Editing a nanobody against a Cytophagales sulfurtransferase

The target is a sulfurtransferase from Cytophagales, possibly just one domain of it: MSTHTYTDITLPELEELRNQPHTAIVDVRDEWEFDEFNIGGLNIPLPDIRARKAEILPYQTLIVICTNGVRSRVAAKDLRRQAEFQDQTIYHLHGGIIEAVD

The starting nanobody, numbered sequentially along its chain like the target: QVQLQESGGGLVQSGGSLRLSCAASRNISSFLAVGWYRQAPGNQRELVASIFYVGSTNYVDSVKGRFTISRDIAENTVYLQMNSLNPEDTAVYYCKGYLAESDDIESYWGKGTQVTVSS

Folding the sequences together gives this model.
């Protein structure tokens, strides 16, 4: 079994990918963080990912994000290991939302 | 320290227009986003419109087609053009800037500008 469970991407790549059919951004920050500021997509806090996986199963491509990439890396790894997500493409926004500006 | 200063508020008749300005003390190209919020008497502060660093925008349904958020990087200012105003738009309008600082997202509020729409 390959150890490649997801692909790291940059924000420019995210902006290209998000417009593709059957693609969802999954923001795994807490609800208060998403309510305060977000770049769109679905908000499913990291602790709830497994309980709420039905909300993201219909998508072929998932782009997992958070503030700095730490929580989203955990989520991306966890989703790849779920039997239901073996066929989806999983991208991870490297460095998180905060890498959007230099 | 980031400072934001709103201007352009005032009294306007129903159906009229106003343009709000939010001037920043820091280069606005360094902001992740700038949002306009409003608070009417007895209500919570609510988002009206946002402009993100890539130039994309978002609006709440009640203002779509009437309000336009934009920015002028050379003037270091974010604008809210408000057309077809009605009395329900009466509120204090605030701008809020979001910046990446210390491995987190920090936010800064302006002091607000009053918009009053008479019937």
């Amino acid at each position: 079994m390959s150890t490649h469970t997801y692909t790291d991407i940059t924000l420019p790549e995210l902006e290209e990918l998000r417009n593709q059919p059957h693609t969802a951004i999954v923001d795994v920050r807490d609800e208060w963080e998403f309510d305060e500021f977000n770049i769109g997509g679905l908000n499913i806090p990291l602790p709830d990912i497994r309980a709420r996986k039905a909300e993201i199963l219909p998508y072929q491509t998932l782009i997992v994000i958070c503030t700095n990439g730490v929580r989203s890396r955990v989520a991306a790894k966890d989703l790849r290991r779920q039997a239901e997500f073996q066929d989806q493409t999983i991208y991870h926004l490297h460095g998180g939302i905060i890498e959007a500006v230099d | 320290q980031v400072q934001l200063q709103e201007s352009g508020g005032g009294l306007v008749q129903s159906g009229g227009s106003l343009r709000l300005s939010c001037a920043a003390s820091r280069n606005i190209s360094s902001f992740l986003a700038v949002g306009w919020y409003r608070q009417a008497p007895g209500n919570q502060r609510e988002l009206v419109a946002s402009i993100f660093y890539v130039g994309s925008t978002n609006y709440v349904d009640s203002v779509k087609g009437r309000f336009t958020i934009s920015r002028d990087i050379a003037e270091n200012t974010v604008y809210l053009q408000m057309n077809s105003l009605n009395p329900e738009d009466t509120a204090v309008y605030y701008c809020k800037g979001y910046l990446a600082e210390s491995d987190d997202i920090e936010s800064y509020w302006g002091k607000g500008t009053q918009v009053t729409v008479s019937s």

All structures and effects described here were computed, and none was measured by experiment.

The first mutant carried Y53->F/A100->I, and predicted binding went down. In the starting binder, Y53 in CDR2 lay against target L11, A100 and V101 and hydrogen-bonded to the backbone of that alanine. The binder's own A100, in CDR3, rested on target I98. The mutant could not be placed reliably, and either the missing hydroxyl or the bulkier isoleucine could have been responsible.

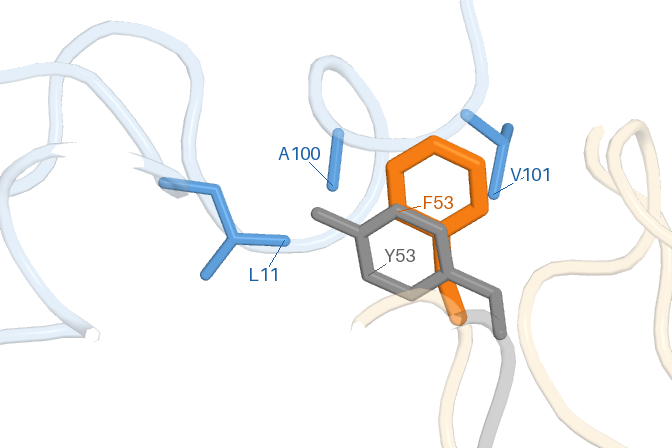
Y53->F beside target L11, A100 and V101, with the old side chain gray, the new one orange and target residues blue. These views use one predicted model apiece and draw its polar contacts as dashes; some don't hold up in repeat predictions, and the text doesn't count them.

The binder bearing Y53->F alone was predicted to underperform the working design, which was still the starting sequence. Again no dependable binding mode emerged. Phenylalanine keeps the ring but lacks the hydroxyl, so the hydrogen bond to the target backbone probably mattered in this setting.

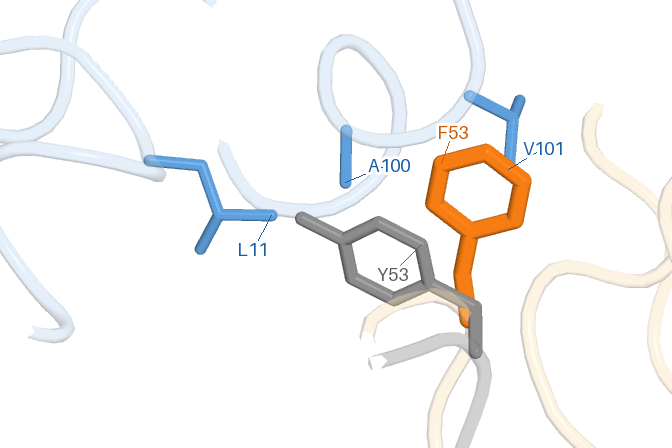
Y53->F with target L11, A100 and V101.

Introducing S30->N/L32->R/K96->L/A100->P lowered predicted binding and left the binder's placement uncertain. In CDR1, S30 had only grazed target V101, while L32 packed against target F37 and V101. In CDR3, K96 had formed a salt bridge with target E36, and A100 sat on target I98. Putting a charge on a hydrophobic patch and removing a salt bridge were both plausible costs, but neither was tested separately.

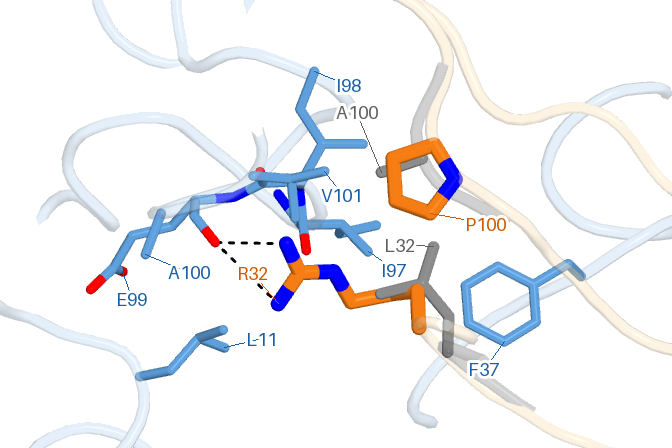
L32->R and A100->P near target L11, F37 and I97 through V101.

For Y98->E/D103->E, the predicted trend was downward, with no trustworthy model of the complex. Both positions are in CDR3. Y98 had packed on target F37 and hydrogen-bonded to the backbone of target E36, so a glutamate there would trade an aromatic ring for a negative charge near another one. D103 had packed against and hydrogen-bonded to target N68, a fit that a longer side chain might disturb.

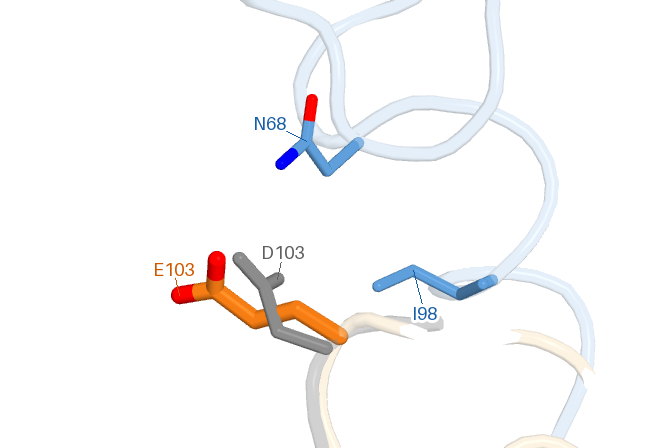
D103->E near target N68 and I98, with the mutant overlaid on the earlier design's pose.

The mutant with S29->Y did worse than the working design in the prediction and had no well-defined position on the target. This CDR1 serine had merely brushed target V101, so its contacts did not explain the loss.

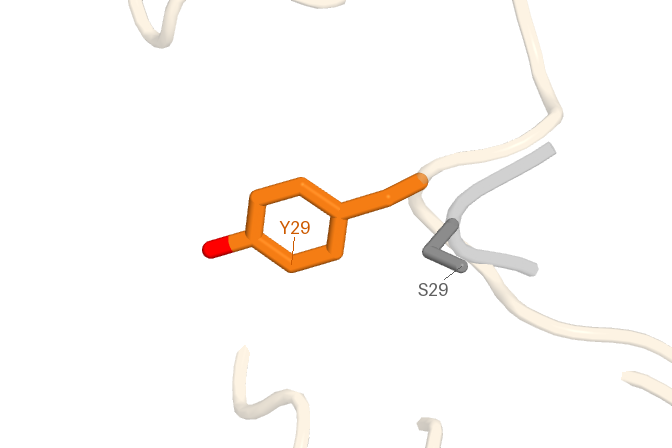
S29->Y, with no target residue close enough to be drawn.

Making Y98->F raised predicted binding, and this became the working design. The hydrogen bond to the backbone of target E36 disappeared, but the ring stayed on target F37 and now packed against E36 too. A hydroxyl has to shed water to enter an interface, and this one's hydrogen bond may not have repaid that cost.

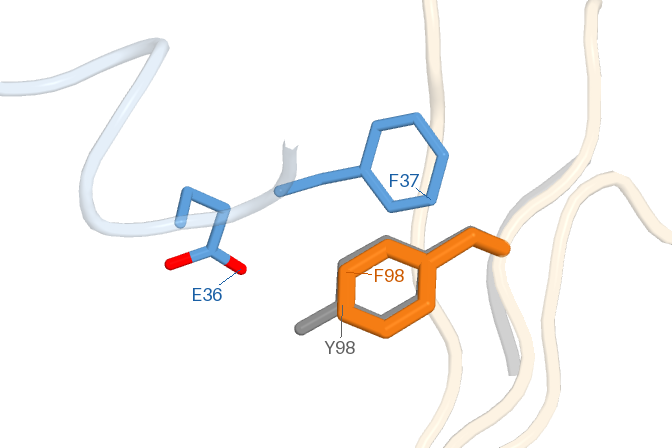
Y98->F against target E36 and F37.

With A100->P, predicted binding stayed about level, and the edit was not kept. The alanine had contacted target I98, and the proline reached both I98 and V101. Its nonpolar ring seemed to suit that surface, although the extra contact brought no clear benefit.

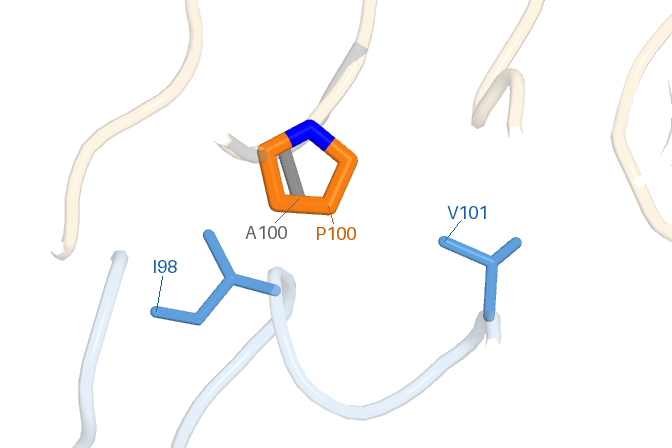
A100->P beside target I98 and V101.

The binder carrying D104->N fell short of the working design in predicted binding. This CDR3 aspartate had made glancing contact with target T67 and I98, and the asparagine retained only the touch on I98. So small a change in contacts offered little explanation.

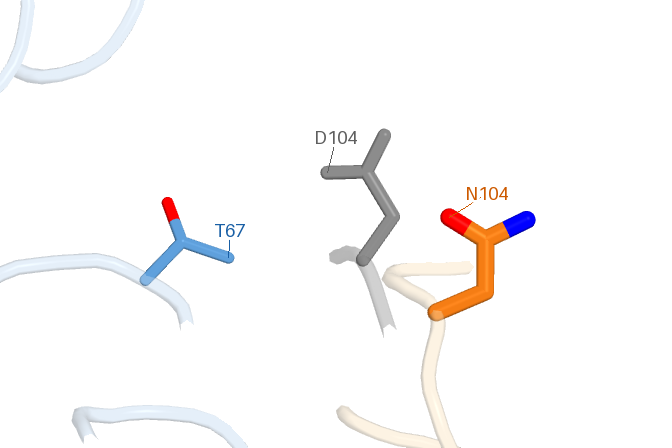
D104->N near target T67.

Introducing Y53->F on top of F98 lowered predicted binding sharply. The tyrosine had still been packing on target A100 and V101 and bonding to the A100 backbone, and without its hydroxyl the complex could not be modelled convincingly. This design apparently depended on that bond as well.

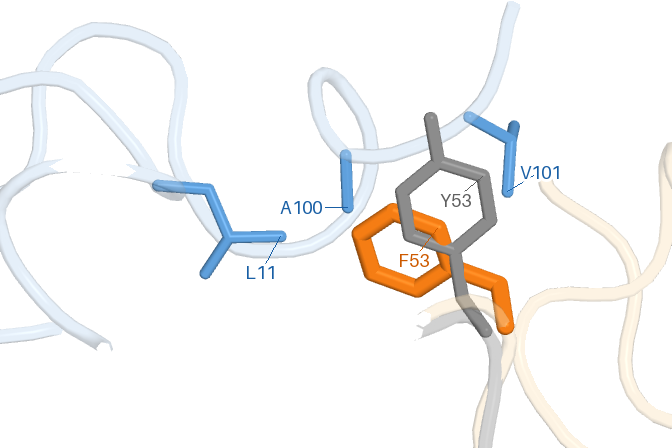
Y53->F in the F98 background, with target L11, A100 and V101.

For I105->N, the predicted direction was steeply downward, and no reliable binding mode was found. In the working design, this CDR3 isoleucine nestled against target F37 and T67. Asparagine is similar in size but polar, so the site probably needed a hydrophobic side chain.

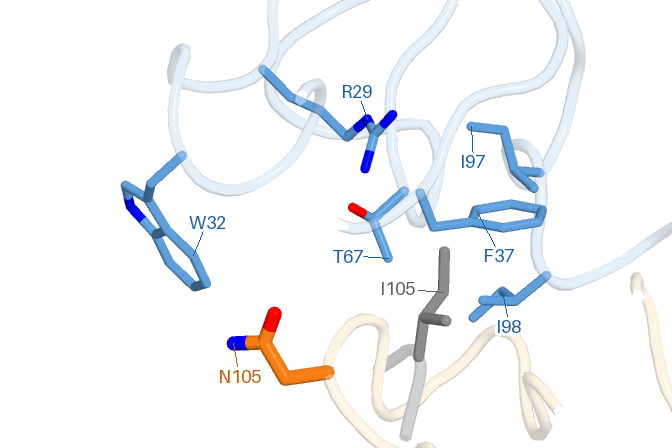
I105->N among target R29, W32, F37, T67, I97 and I98, with the mutant overlaid on the earlier design's pose.

The mutant bearing S107->Y was predicted to bind far worse than the working design, and its placement was unresolved. S107, in CDR3, had hydrogen-bonded to target E36. Tyrosine also has a hydroxyl, but holds it at the end of a large ring, which likely could not reproduce the serine's short-range geometry.

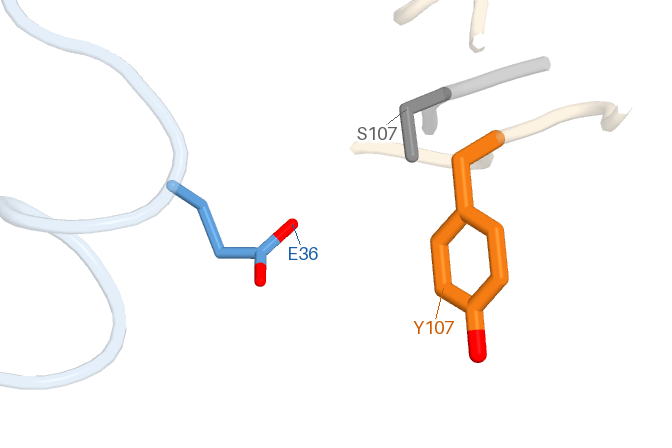
S107->Y next to target E36.

Adding N58->R/A100->P raised predicted binding, and both edits entered the working design. N58 in CDR2 had made no lasting contact, whereas the longer arginine just reached the target loop at N38, I39 and G40. P100 again lay on target I98 and V101. Since proline alone had been neutral in the same background, the gain probably came from the arginine or from the pairing.

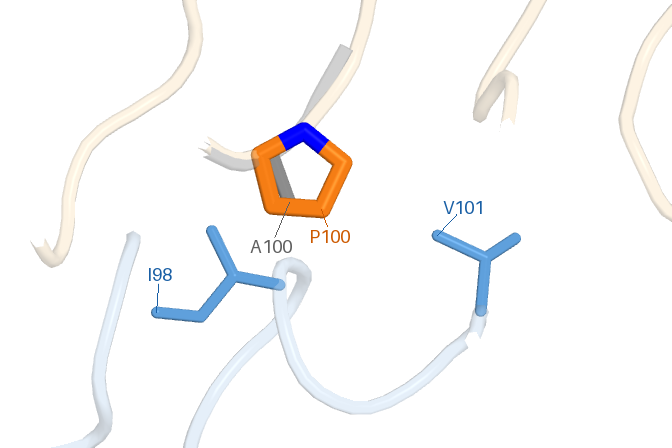
A100->P with target I98 and V101.

With A33->G/F52->L/Y53->F/E106->A, predicted binding went strongly upward, and all four edits were carried forward. In CDR2, F52 had only skimmed target N38, while L52 packed against target F37 and I39. Y53, by then hydrogen-bonded to target E15, lost that bond on becoming phenylalanine but kept its packing on target L11, A100 and V101. Position 33 in CDR1 touched target F37 lightly before and after, and position 106 in CDR3 had no persistent contact either way.

The leucine's new hydrophobic contacts were an appealing explanation, but no edit could be credited individually. Y53->F had hurt in earlier backgrounds, so the hydroxyl's value seemed to depend on its surroundings. Perhaps the other edits supplied enough support to make it dispensable.

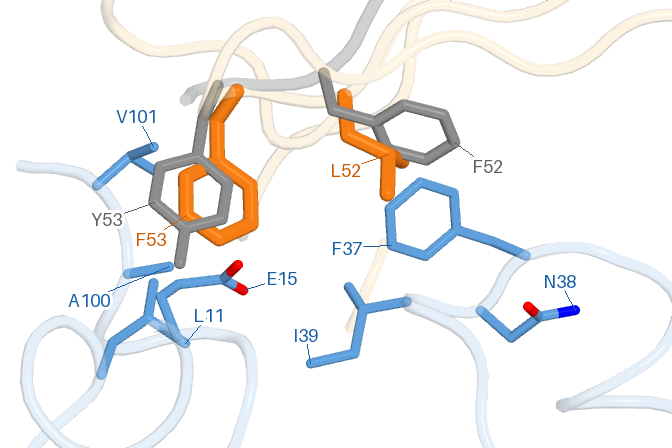
F52->L and Y53->F with target L11, E15, F37, N38, I39, A100 and V101.

The binder with S30->L/L32->R/F98->L/D104->I underperformed the working design by a wide predicted margin and yielded no credible complex. L32 had packed on target F37, I97 and V101, and F98 on target E36 and F37, so the mutant altered F37's partners in both CDR1 and CDR3. S30 had hardly touched target V101. D104 had sat near the like-charged target E33, but any relief from removing that charge did not rescue the combination.

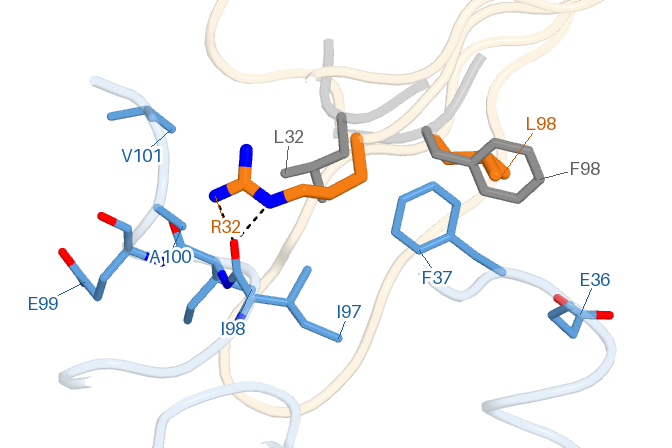
L32->R and F98->L near target E36, F37 and I97 through V101.

Introducing G33->S/R58->Q/D104->R/S107->T cut predicted binding heavily. In the working design, R58 packed on target N38 and hydrogen-bonded to its side chain and backbone, whereas Q58 held no stable contact. T107 only grazed target E36, to which the serine had bonded, and the binder's unedited D103 lost its hydrogen bond to target N68. R104, replacing the aspartate near target E33, merely brushed target T67 and I98. S33 gained packing on target F37, as did binder I105 on target I98, but the lost hydrogen bonds probably outweighed these gains.

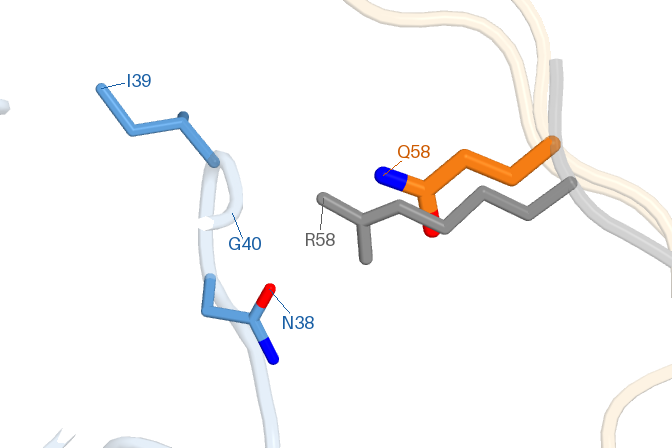
R58->Q beside target N38, I39 and G40.

For S29->D/S30->T/L52->F/F98->V, predicted binding dropped a long way, and the binder could not be positioned with confidence. Both serines had been marginal contacts of target V101. L52 had packed on target F37 and I39, and F98 on target E36 and F37. Restoring the bulkier residue at 52 while shrinking 98 may have spoiled the fit around F37, though the edits could not be disentangled.

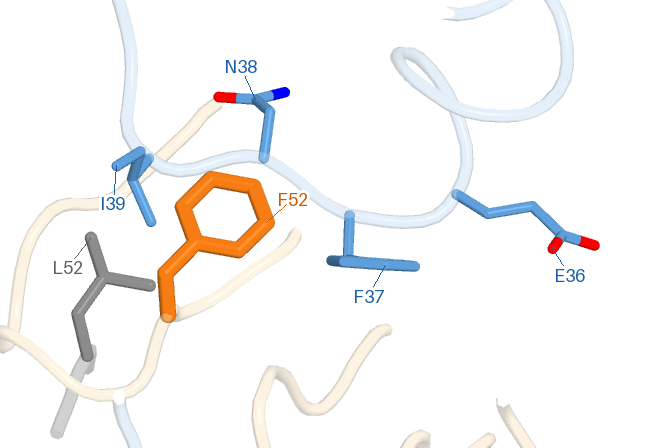
L52->F near target E36, F37, N38 and I39.

The best design overall carried A33->G/F52->L/Y53->F/N58->R/Y98->F/A100->P/E106->A. It was predicted to bind far better than the start, with a confidently modelled interface.

Its sequence was: QVQLQESGGGLVQSGGSLRLSCAASRNISSFLGVGWYRQAPGNQRELVASILFVGSTRYVDSVKGRFTISRDIAENTVYLQMNSLNPEDTAVYYCKGFLPESDDIASYWGKGTQVTVSS

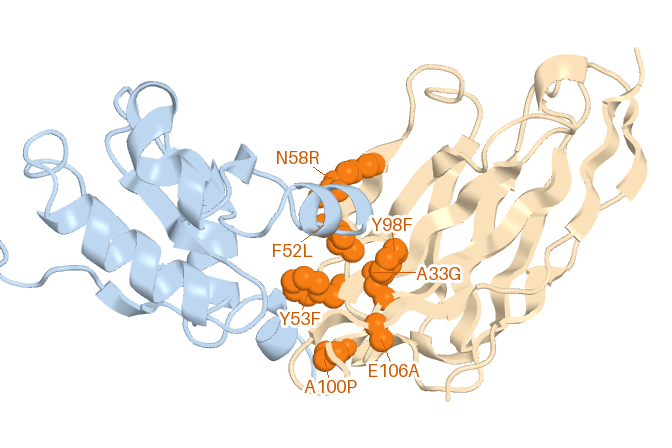
The final complex, with the target pale blue, the binder pale orange and side chains that differ from the start shown as orange spheres.

Overall, the predictions favored a hydrophobic cluster around target F37, formed by binder L32, L52, F98 and I105, with phenylalanine preferred over tyrosine at 98. Nonpolar side chains also suited the neighboring surface, with binder F53 on target L11, A100 and V101, and binder P100 on target I98 and V101. The favored polar contacts were binder K96 and S107 with target E36, binder D103 with target N68, and the long reach of binder R58 to target N38.

The predictions argued against a polar residue at binder position 105, a bulky one at 107 or 29, and asparagine in place of D104. Charges at binder positions 32 and 98, and smaller side chains at 98, also fared badly, although only in combinations. Removing the hydroxyl of binder Y53 was disfavored as a lone edit and worked only in the design that also had G33, L52, R58, P100 and A106.